# Mutational analysis of a minibinder against a Bacillales glyoxalase

The target was a glyoxalase from Bacillales. Its binding site lay across β-strands carrying many aromatic and aliphatic side chains, together with adjoining helices, loops and several charged residues.

Target sequence: MNITDHFIPVFASNLESAVAHYEKITGKPSDRQWAIPEAELQLATVYPYVIVSGTEQALELAKNLRSVVYVDSMTELKAILATEGASIVRDQHGPVGPSIFVEHPDGTFIEYVEPQGP

The binder was a 79-residue miniprotein that met this site with two helices, the second supplying most of the contacts.

Starting binder sequence: LQPYIDAAFAVYREIKAEIDEVERQIAEAEGKDPKRLARLERALRVLVLAAIFMFIELAYVFRRHGQRQQRRRLGLPPN

Predicted complex (target, then binder):
């Protein structure tokens, strides 16, 4: 089982200011921006950061998740988690592939995804 | 690219329906059953996270698509 990629979610009240900030930090322009008006979210990628702007209430709840981590084997990951005392709080199938939300014994909350498309 | 976006919205709408139902049950439990209320509030937080992170997962797809297009412009093999 290998970790193949990760994104660092960052939550900001103003998308444009955060984009400018992370463009300076990384030295690279934003890769992509998209909006989800239905969910009142705006997002932008400045790799490895994914900047999320939305309602104050949504951002406060979402800050508990530390990272999105991509793995090459969900089956092997789950076997390890079972021996390490981690808790899978939601197991779902997302647009990229199977995904799980995990609370680690130290209280850290991480989403793991196994990509099964591009 | 659009099939991944469409799938994310379909899953989001399913999660939103779960959120609405949990919120209804929270209203029923309020002031009556503190253990049930605590469970429901925890479930709600996970659902809201799942809904938001469905759209964050798209960052992976967008980045892979952009890398493929840049590699084509540079004459490099796909990754």
């Amino acid at each position: 089982m290998n970790i193949t990629d990760h994104f660092i979610p960052v939550f900001a009240s103003n998308l444009e200011s955060a984009v400018a900030h992370y463009e300076k930090i990384t030295g690279k322009p934003s890769d992509r921006q998209w909006a989800i008006p239905e969910a009142e979210l705006q997002l932008a990628t400045v790799y490895p950061y994914v900047i999320v702007s939305g309602t104050e209430q949504a951002l406060e709840l979402a800050k508990n998740l530390r990272s999105v981590v991509y793995v090459d084997s969900m089956t092997e990951l789950k076997a390890i988690l079972a021996t390490e005392g981690a808790s899978i709080v939601r197991d779902q199938h997302g647009p990229v592939g199977p995904s799980i939300f995990v609370e680690h014994p130290d209280g850290t909350f991480i989403e793991y995804v196994e990509p099964q498309g591009p | 690219l659009q099939p991944y976006i469409d799938a994310a919205f379909a899953v989001y709408r399913e999660i939103k329906a779960e959120i609405d139902e949990v919120e209804r049950q929270i209203a029923e439990a309020e002031g009556k059953d503190p253990k049930r209320l605590a469970r429901l509030e925890r479930a709600l937080r996970v659902l809201v996270l799942a809904a938001i992170f469905m759209f964050i997962e798209l960052a992976y797809v967008f980045r892979r698509h952009g890398q493929r297009q840049q590699r084509r412009r540079l004459g490099l093999p796909p990754n």

Each mutant was made from the running best, initially this starting design, and compared with it. All structures and outcomes described here were predicted by computation, and none was measured experimentally.

## Y12N

Scoring of Y12N against the target placed it about level with the running best. Tyr12, in binder helix 1, had rested against target Glu38 and Ala39, whereas the smaller asparagine found no lasting partner. The ring's contacts therefore seemed dispensable in this background. The mutation was not kept.

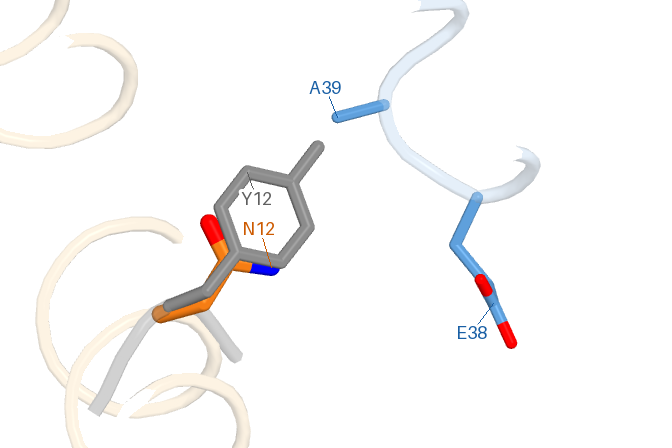
Y12N beside target Glu38 and Ala39, with the old side chain in gray, the new one in orange and target residues in blue. Here and below, any dashes link polar atoms that lie close in one sampled model; a bond that most other predictions lack is treated as absent in the text.

## F53G

Checked in silico, F53G looked like a large upgrade. Phe53, in binder helix 2, had pressed against target Pro9, Phe11, Leu65, Val68, Phe101 and Glu111. Glycine only grazed Leu65, Phe101 and Glu111, but its neighbors gained contacts: binder Leu49 reached target Leu65, and binder Ile52 reached target Val52 and Ala62.

Glycine usually costs a helix some stability, yet here the bulky ring had probably kept the surrounding side chains from settling onto the target. A residue can touch many partners and still fit poorly. This mutant became the running best.

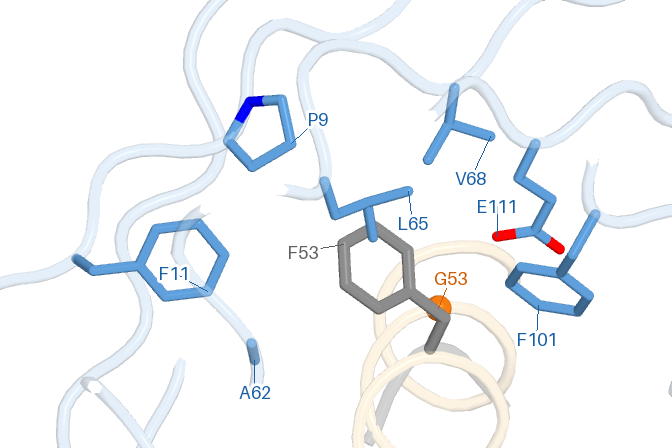
F53G among target Pro9, Phe11, Leu65, Val68, Phe101 and Glu111.

## A7F, F62Y and R63M

With A7F, F62Y and R63M, the binder was predicted to bind much as before. In helix 1, Phe7 kept alanine's contact with target Pro95 and added His93 and Gly94. In helix 2, Tyr62 lay against target Arg32 and Trp34, as phenylalanine had. Met63 gave up arginine's salt bridge to target Asp31, while touching the target's Phe7 and Tyr47. The effects may have been individually small or may have cancelled, and none of the mutations was retained.

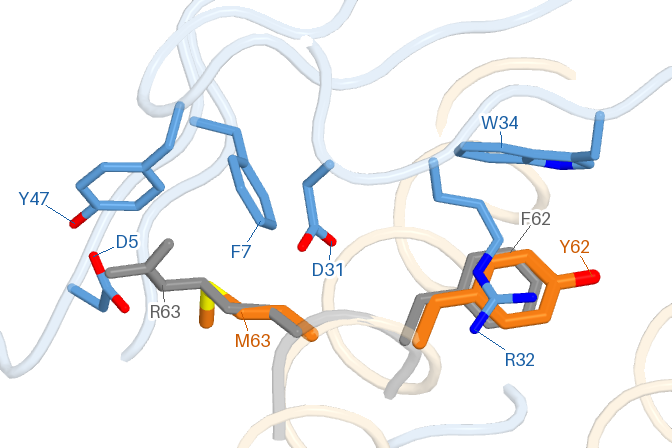
R63M and F62Y with target Phe7, Asp31, Arg32, Trp34 and Tyr47.

## F9L, A50T and I56A

The variant carrying F9L, A50T and I56A was expected to lose affinity. Binder position 9, in helix 1, exchanged target Ile36 and Glu38 for Trp34, and position 50, in helix 2, exchanged target Phe101 for Arg90. Binder Ile56 had covered target Pro9, Val50, Val52 and Val68. Alanine kept only Val68 of these, adding target Phe7 and a backbone hydrogen bond to Tyr70. Poorer hydrophobic packing was a plausible cause, although no single mutation could be blamed. The set was discarded.

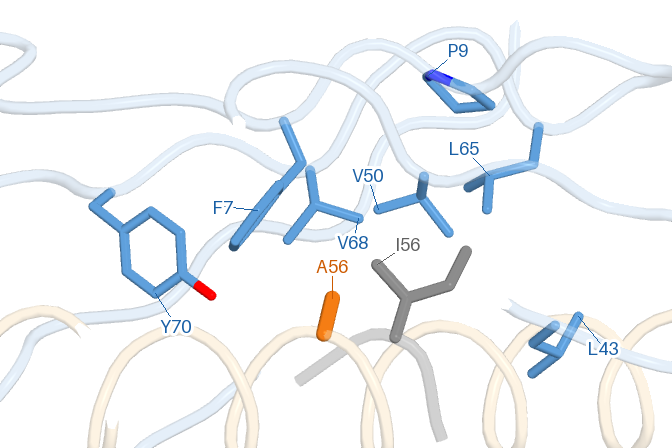
I56A with target Phe7, Pro9, Val50, Val68 and Tyr70.

## F55Y

The computed result for F55Y was much weaker binding. Phe55, in binder helix 2, had nestled against target Ile36, Leu41 and Leu43, and tyrosine met the same residues. These aliphatic side chains cannot hydrogen-bond to a hydroxyl, so the penalty may have come from burying an unpaired polar group. Contacts also lapsed elsewhere, including that of binder Ala59 with target Trp34. Phenylalanine stayed.

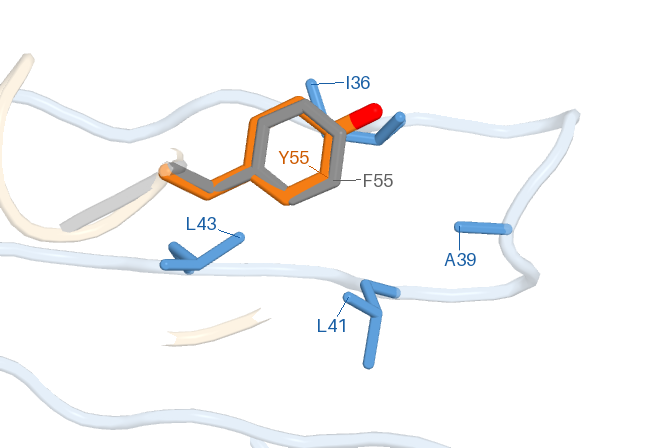
F55Y beside target Ile36, Ala39, Leu41 and Leu43.

## A50R

Scoring placed A50R far below the running best. Binder Ala50 had sat against target Phe101. Arginine preserved that contact and hydrogen-bonded to target Gln92, but it also brought its positive charge up against target Arg90. Repulsion and added bulk probably outweighed the new bond, and the contacts of helix 1 were rearranged as well. Alanine was retained.

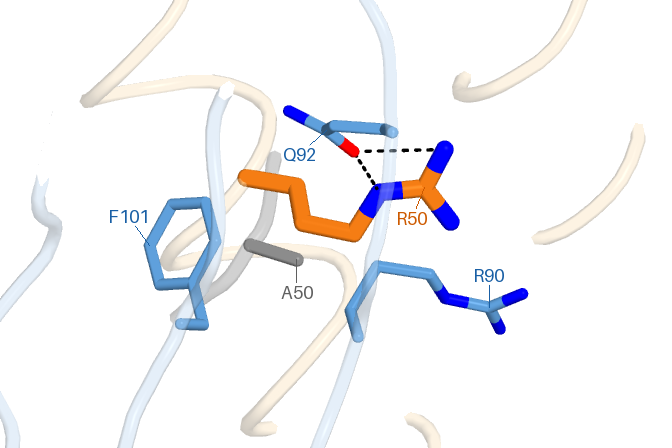
A50R with target Arg90, Gln92 and Phe101.

## E57V

In silico, E57V looked like an even trade. Glu57, in binder helix 2, had touched target Pro95, Val96, Glu111 and Val113 and hydrogen-bonded to Ser99, at the price of lying near the negative charge of Glu111. Valine touched only Val96. Relief from repulsion may have offset the lost interactions. The running best was unchanged.

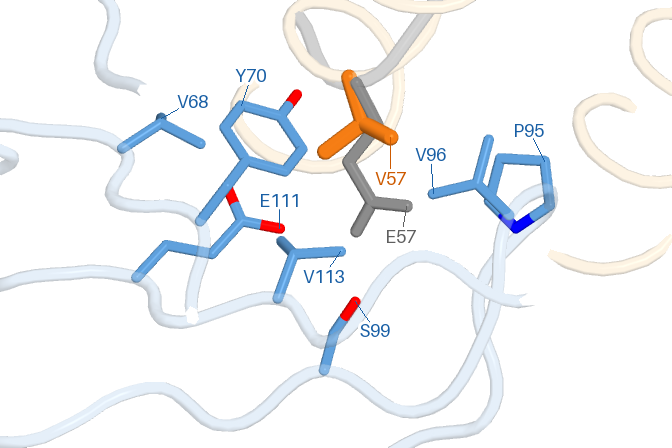
E57V among target Pro95, Val96, Ser99, Glu111 and Val113.

## A59E

With A59E, the binder was predicted to hold the target less tightly. Ala59, in binder helix 2, had fitted against target Phe7 and Trp34. Glutamate kept both and added a salt bridge to target Arg32 and a hydrogen bond to Thr45, but it also approached the like charge of Asp31. That repulsion, with the cost of stripping water from a carboxylate, may have exceeded the gains. The mutation was dropped.

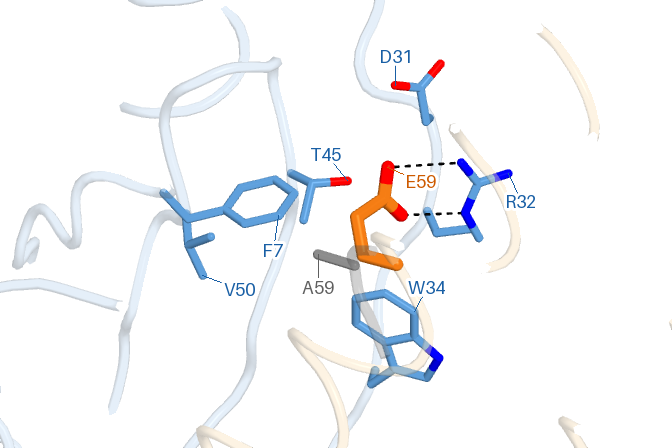
A59E with target Phe7, Asp31, Arg32, Trp34 and Thr45.

## F9D

The F9D variant was expected to lose affinity for the target. Binder Phe9 had lain across target Ile36 and Glu38, whereas aspartate made no persistent contact. A short, negative side chain was presumably a poor substitute for a ring on a surface that was partly hydrophobic and partly acidic. Phe9 remained in place.

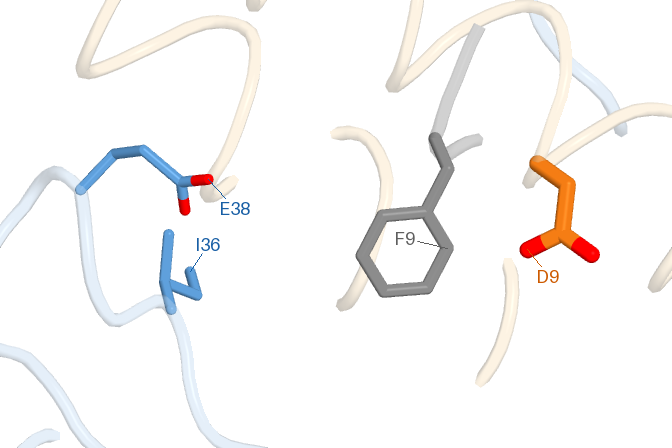
F9D beside target Ile36 and Glu38.

## R42Y

Tighter binding was computed for R42Y. Arg42, in binder helix 2, had lacked a stable partner. Tyrosine leaned on target Glu103 and Phe109 and hydrogen-bonded to Glu103, while binder Glu57 gained a hydrogen bond to the backbone of target Val96. The benefit probably came from engaging a previously idle position, with a side chain suited to both aromatic and polar neighbors. This mutant, carrying F53G and R42Y, became the running best.

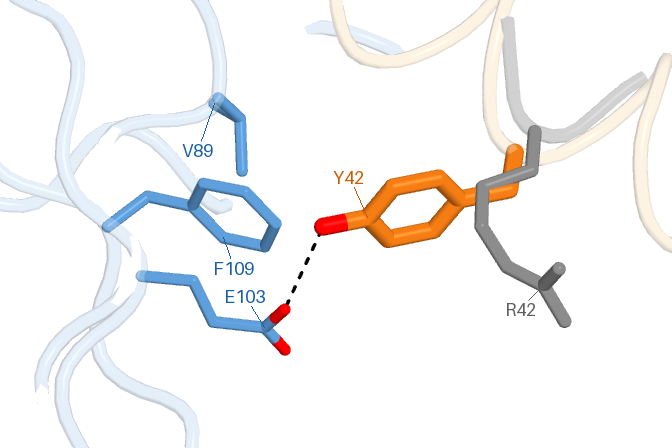
R42Y with target Val89, Glu103 and Phe109.

## E57D

Scoring of E57D put it below the running best. Binder Glu57 had hydrogen-bonded to target Ser99 and the Val96 backbone. The shorter aspartate lost those bonds and bonded to target Tyr70 instead, while remaining close to Glu111. Since uncharged valine had been tolerated, a reasonable inference was that a negative charge here needed well-placed hydrogen bonds to pay for itself. Glutamate was kept.

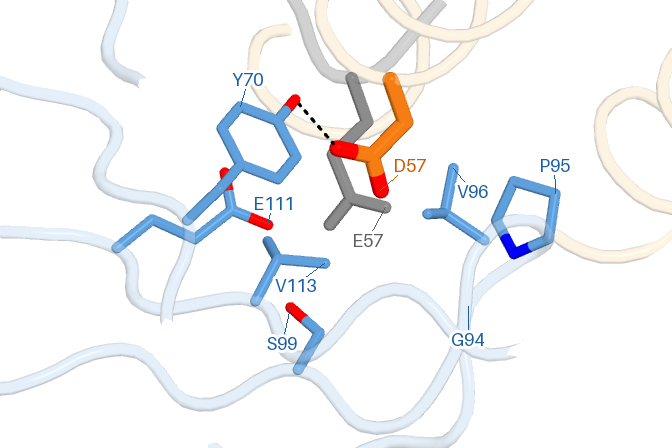
E57D among target Tyr70, Pro95, Val96, Ser99 and Glu111.

## Q2E, G53S and I56V

Checked computationally, the combination of Q2E, G53S and I56V looked like a downgrade. Binder position 2, in helix 1, had no regular partner in either form. Ser53 reached further than glycine, meeting target Phe101 and hydrogen-bonding to Glu111. Val56 retained target Val50 and Val68 and added Phe7, but lost isoleucine's contacts with Pro9 and Val52. Renewed crowding at position 53 or thinner packing at 56 could have been responsible, and this mutant could not separate them. All were set aside.

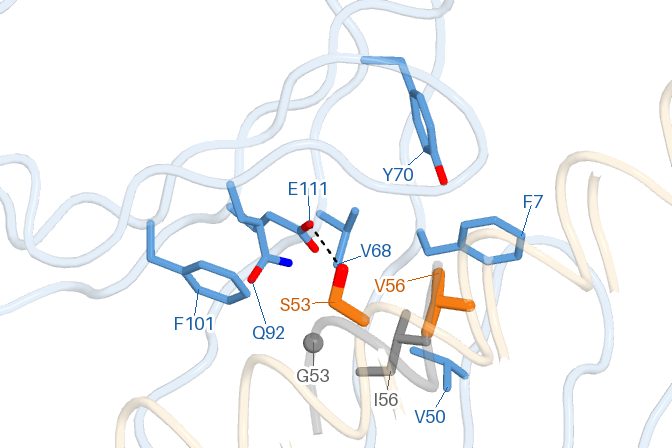
I56V and G53S with target Phe7, Val50, Val68, Phe101 and Glu111.

## A17K

With A17K, predicted binding stayed about as it was. Neither alanine nor lysine at this position in binder helix 1 engaged the target consistently, so the added length and charge apparently had little to act on. The mutation was not carried forward.

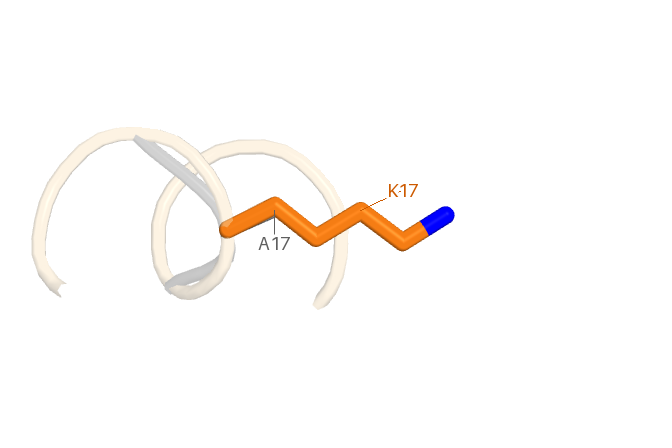
A17K, with no target residue near enough to be drawn.

## V48A

The V48A variant was expected to keep roughly the affinity of the running best. Val48, in binder helix 2, had touched target Leu61, and alanine still did so, although binder Arg45 lost its contact with that leucine. A methyl group seemed sufficient here. With no clear gain, valine stayed.

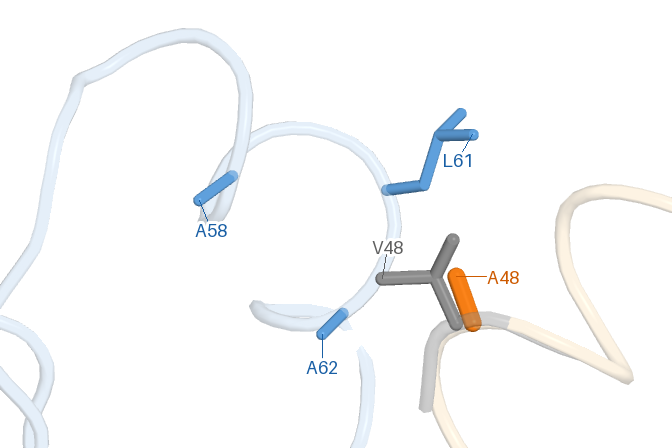
V48A beside target Ala58, Leu61 and Ala62.

## R63L

Computed binding for R63L was essentially unaltered. Binder Arg63 had contacted target Phe7 and Tyr47 and formed a salt bridge with Asp31, whereas leucine kept only Tyr47. As the earlier mutant containing R63M had suggested, the salt bridge appeared to contribute little, which is common for ion pairs competing with water. Arginine was left in place.

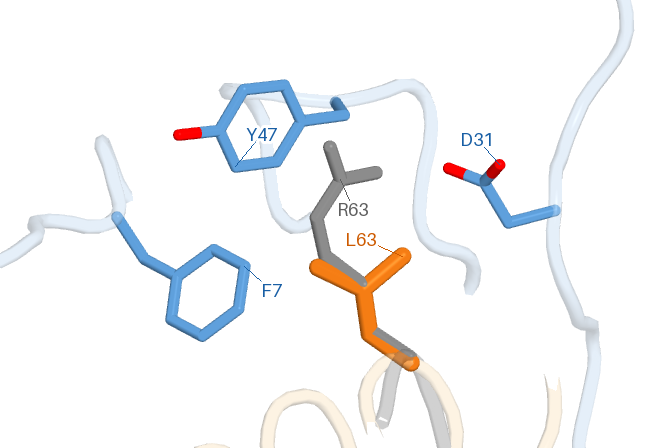
R63L with target Phe7, Asp31 and Tyr47.

## L1G, Y42R and M54T

Scoring placed the mutant with L1G, Y42R and M54T above the running best. At the binder's N-terminus, Leu1 had only brushed target Arg32, and glycine made no lasting contact. Position 42 gave up tyrosine's packing on target Phe109, but the restored arginine now formed a salt bridge with Glu103, which it had not done earlier. In helix 2, Met54 had lain against target Gln92, Gly94 and Phe101, whereas the smaller threonine hydrogen-bonded to Gln92 and rested on Pro95.

The new polar pairings may have helped, but the gain could be assigned only to the set as a whole. All three mutations passed into the new running best.

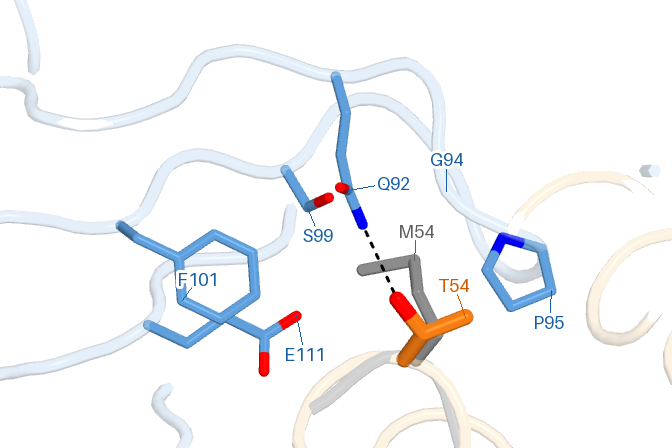
M54T among target Gln92, Gly94, Pro95 and Phe101.

## A7I

In silico, A7I appeared to make little difference. Isoleucine at binder position 7 met target Pro95, just as alanine had. Nearby, binder Tyr60 replaced Tyr4 against target Val96, and binder Val11 lost target Gly94. The extra bulk seemed merely to redistribute contacts, and alanine was retained.

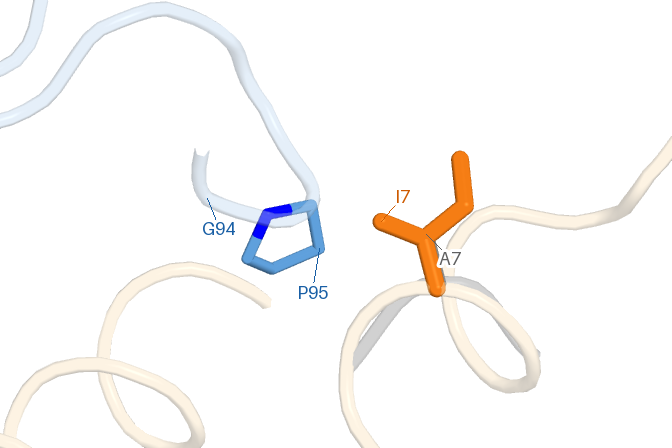
A7I beside target Gly94 and Pro95.

## V48M

With V48M, the binder was predicted to bind about as tightly as before. Methionine touched target Ala58 and Leu61, as valine had, while binder Leu49 lost contact with target Phe101. Together with V48A, this suggested that position 48 accepted nonpolar side chains of quite different sizes. The mutation was not adopted.

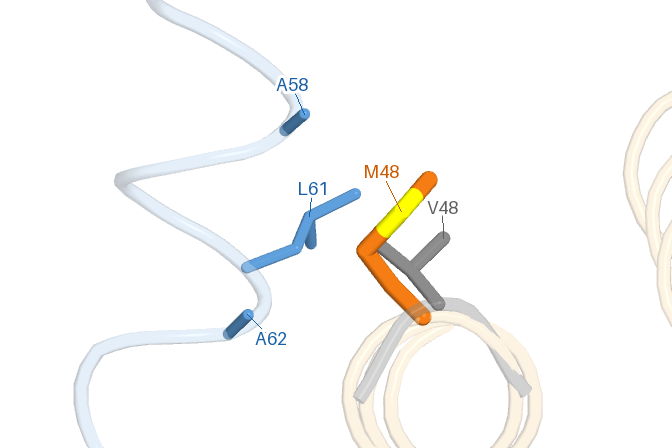
V48M with target Ala58, Leu61 and Ala62.

## The design with L1G, F53G and M54T

The best design overall differed from the start by L1G, F53G and M54T, position 42 having returned to arginine. It ranked far above the starting design, and its interface was predicted with confidence.

Final binder sequence: GQPYIDAAFAVYREIKAEIDEVERQIAEAEGKDPKRLARLERALRVLVLAAIGTFIELAYVFRRHGQRQQRRRLGLPPN

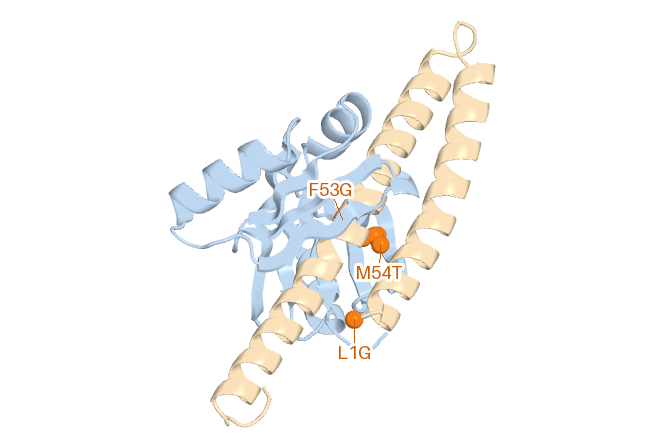
The whole final complex, with the target in pale blue, the binder in pale orange and the side chains that differ from the start as orange spheres.

## What the target wanted from a binder

The predictions favored a closely fitting, largely hydrophobic face on binder helix 2. Leu49 and Ile52 packed beside a glycine at position 53, where removing the ring gave the largest improvement. Phe55 lay against target Ile36, Leu41 and Leu43, and Ile56 covered target Pro9, Val50, Val52 and Val68. Alanine was preferred to the alternatives tried at positions 50 and 59, as was phenylalanine at position 9 in helix 1.

Around this core, the favored designs paired binder position 42 with target Glu103, through either tyrosine or arginine. The best also had Thr54 bonded to target Gln92, although its separate contribution was unknown. Position 57 accepted a hydrogen-bonded glutamate or an uncharged valine, and positions 7, 12, 17, 48 and 63 tolerated the substitutions tried without clear benefit.

The predictions argued against a bulky ring at binder position 53, a ring hydroxyl at 55, aspartate at 9 or 57, arginine at 50 beside target Arg90, and glutamate at 59 beside target Asp31. Shortening Ile56 was also suspect, though it was tested only alongside other mutations. On this surface, a close fit of the nonpolar core appeared to matter more than extra hydrogen bonds within it.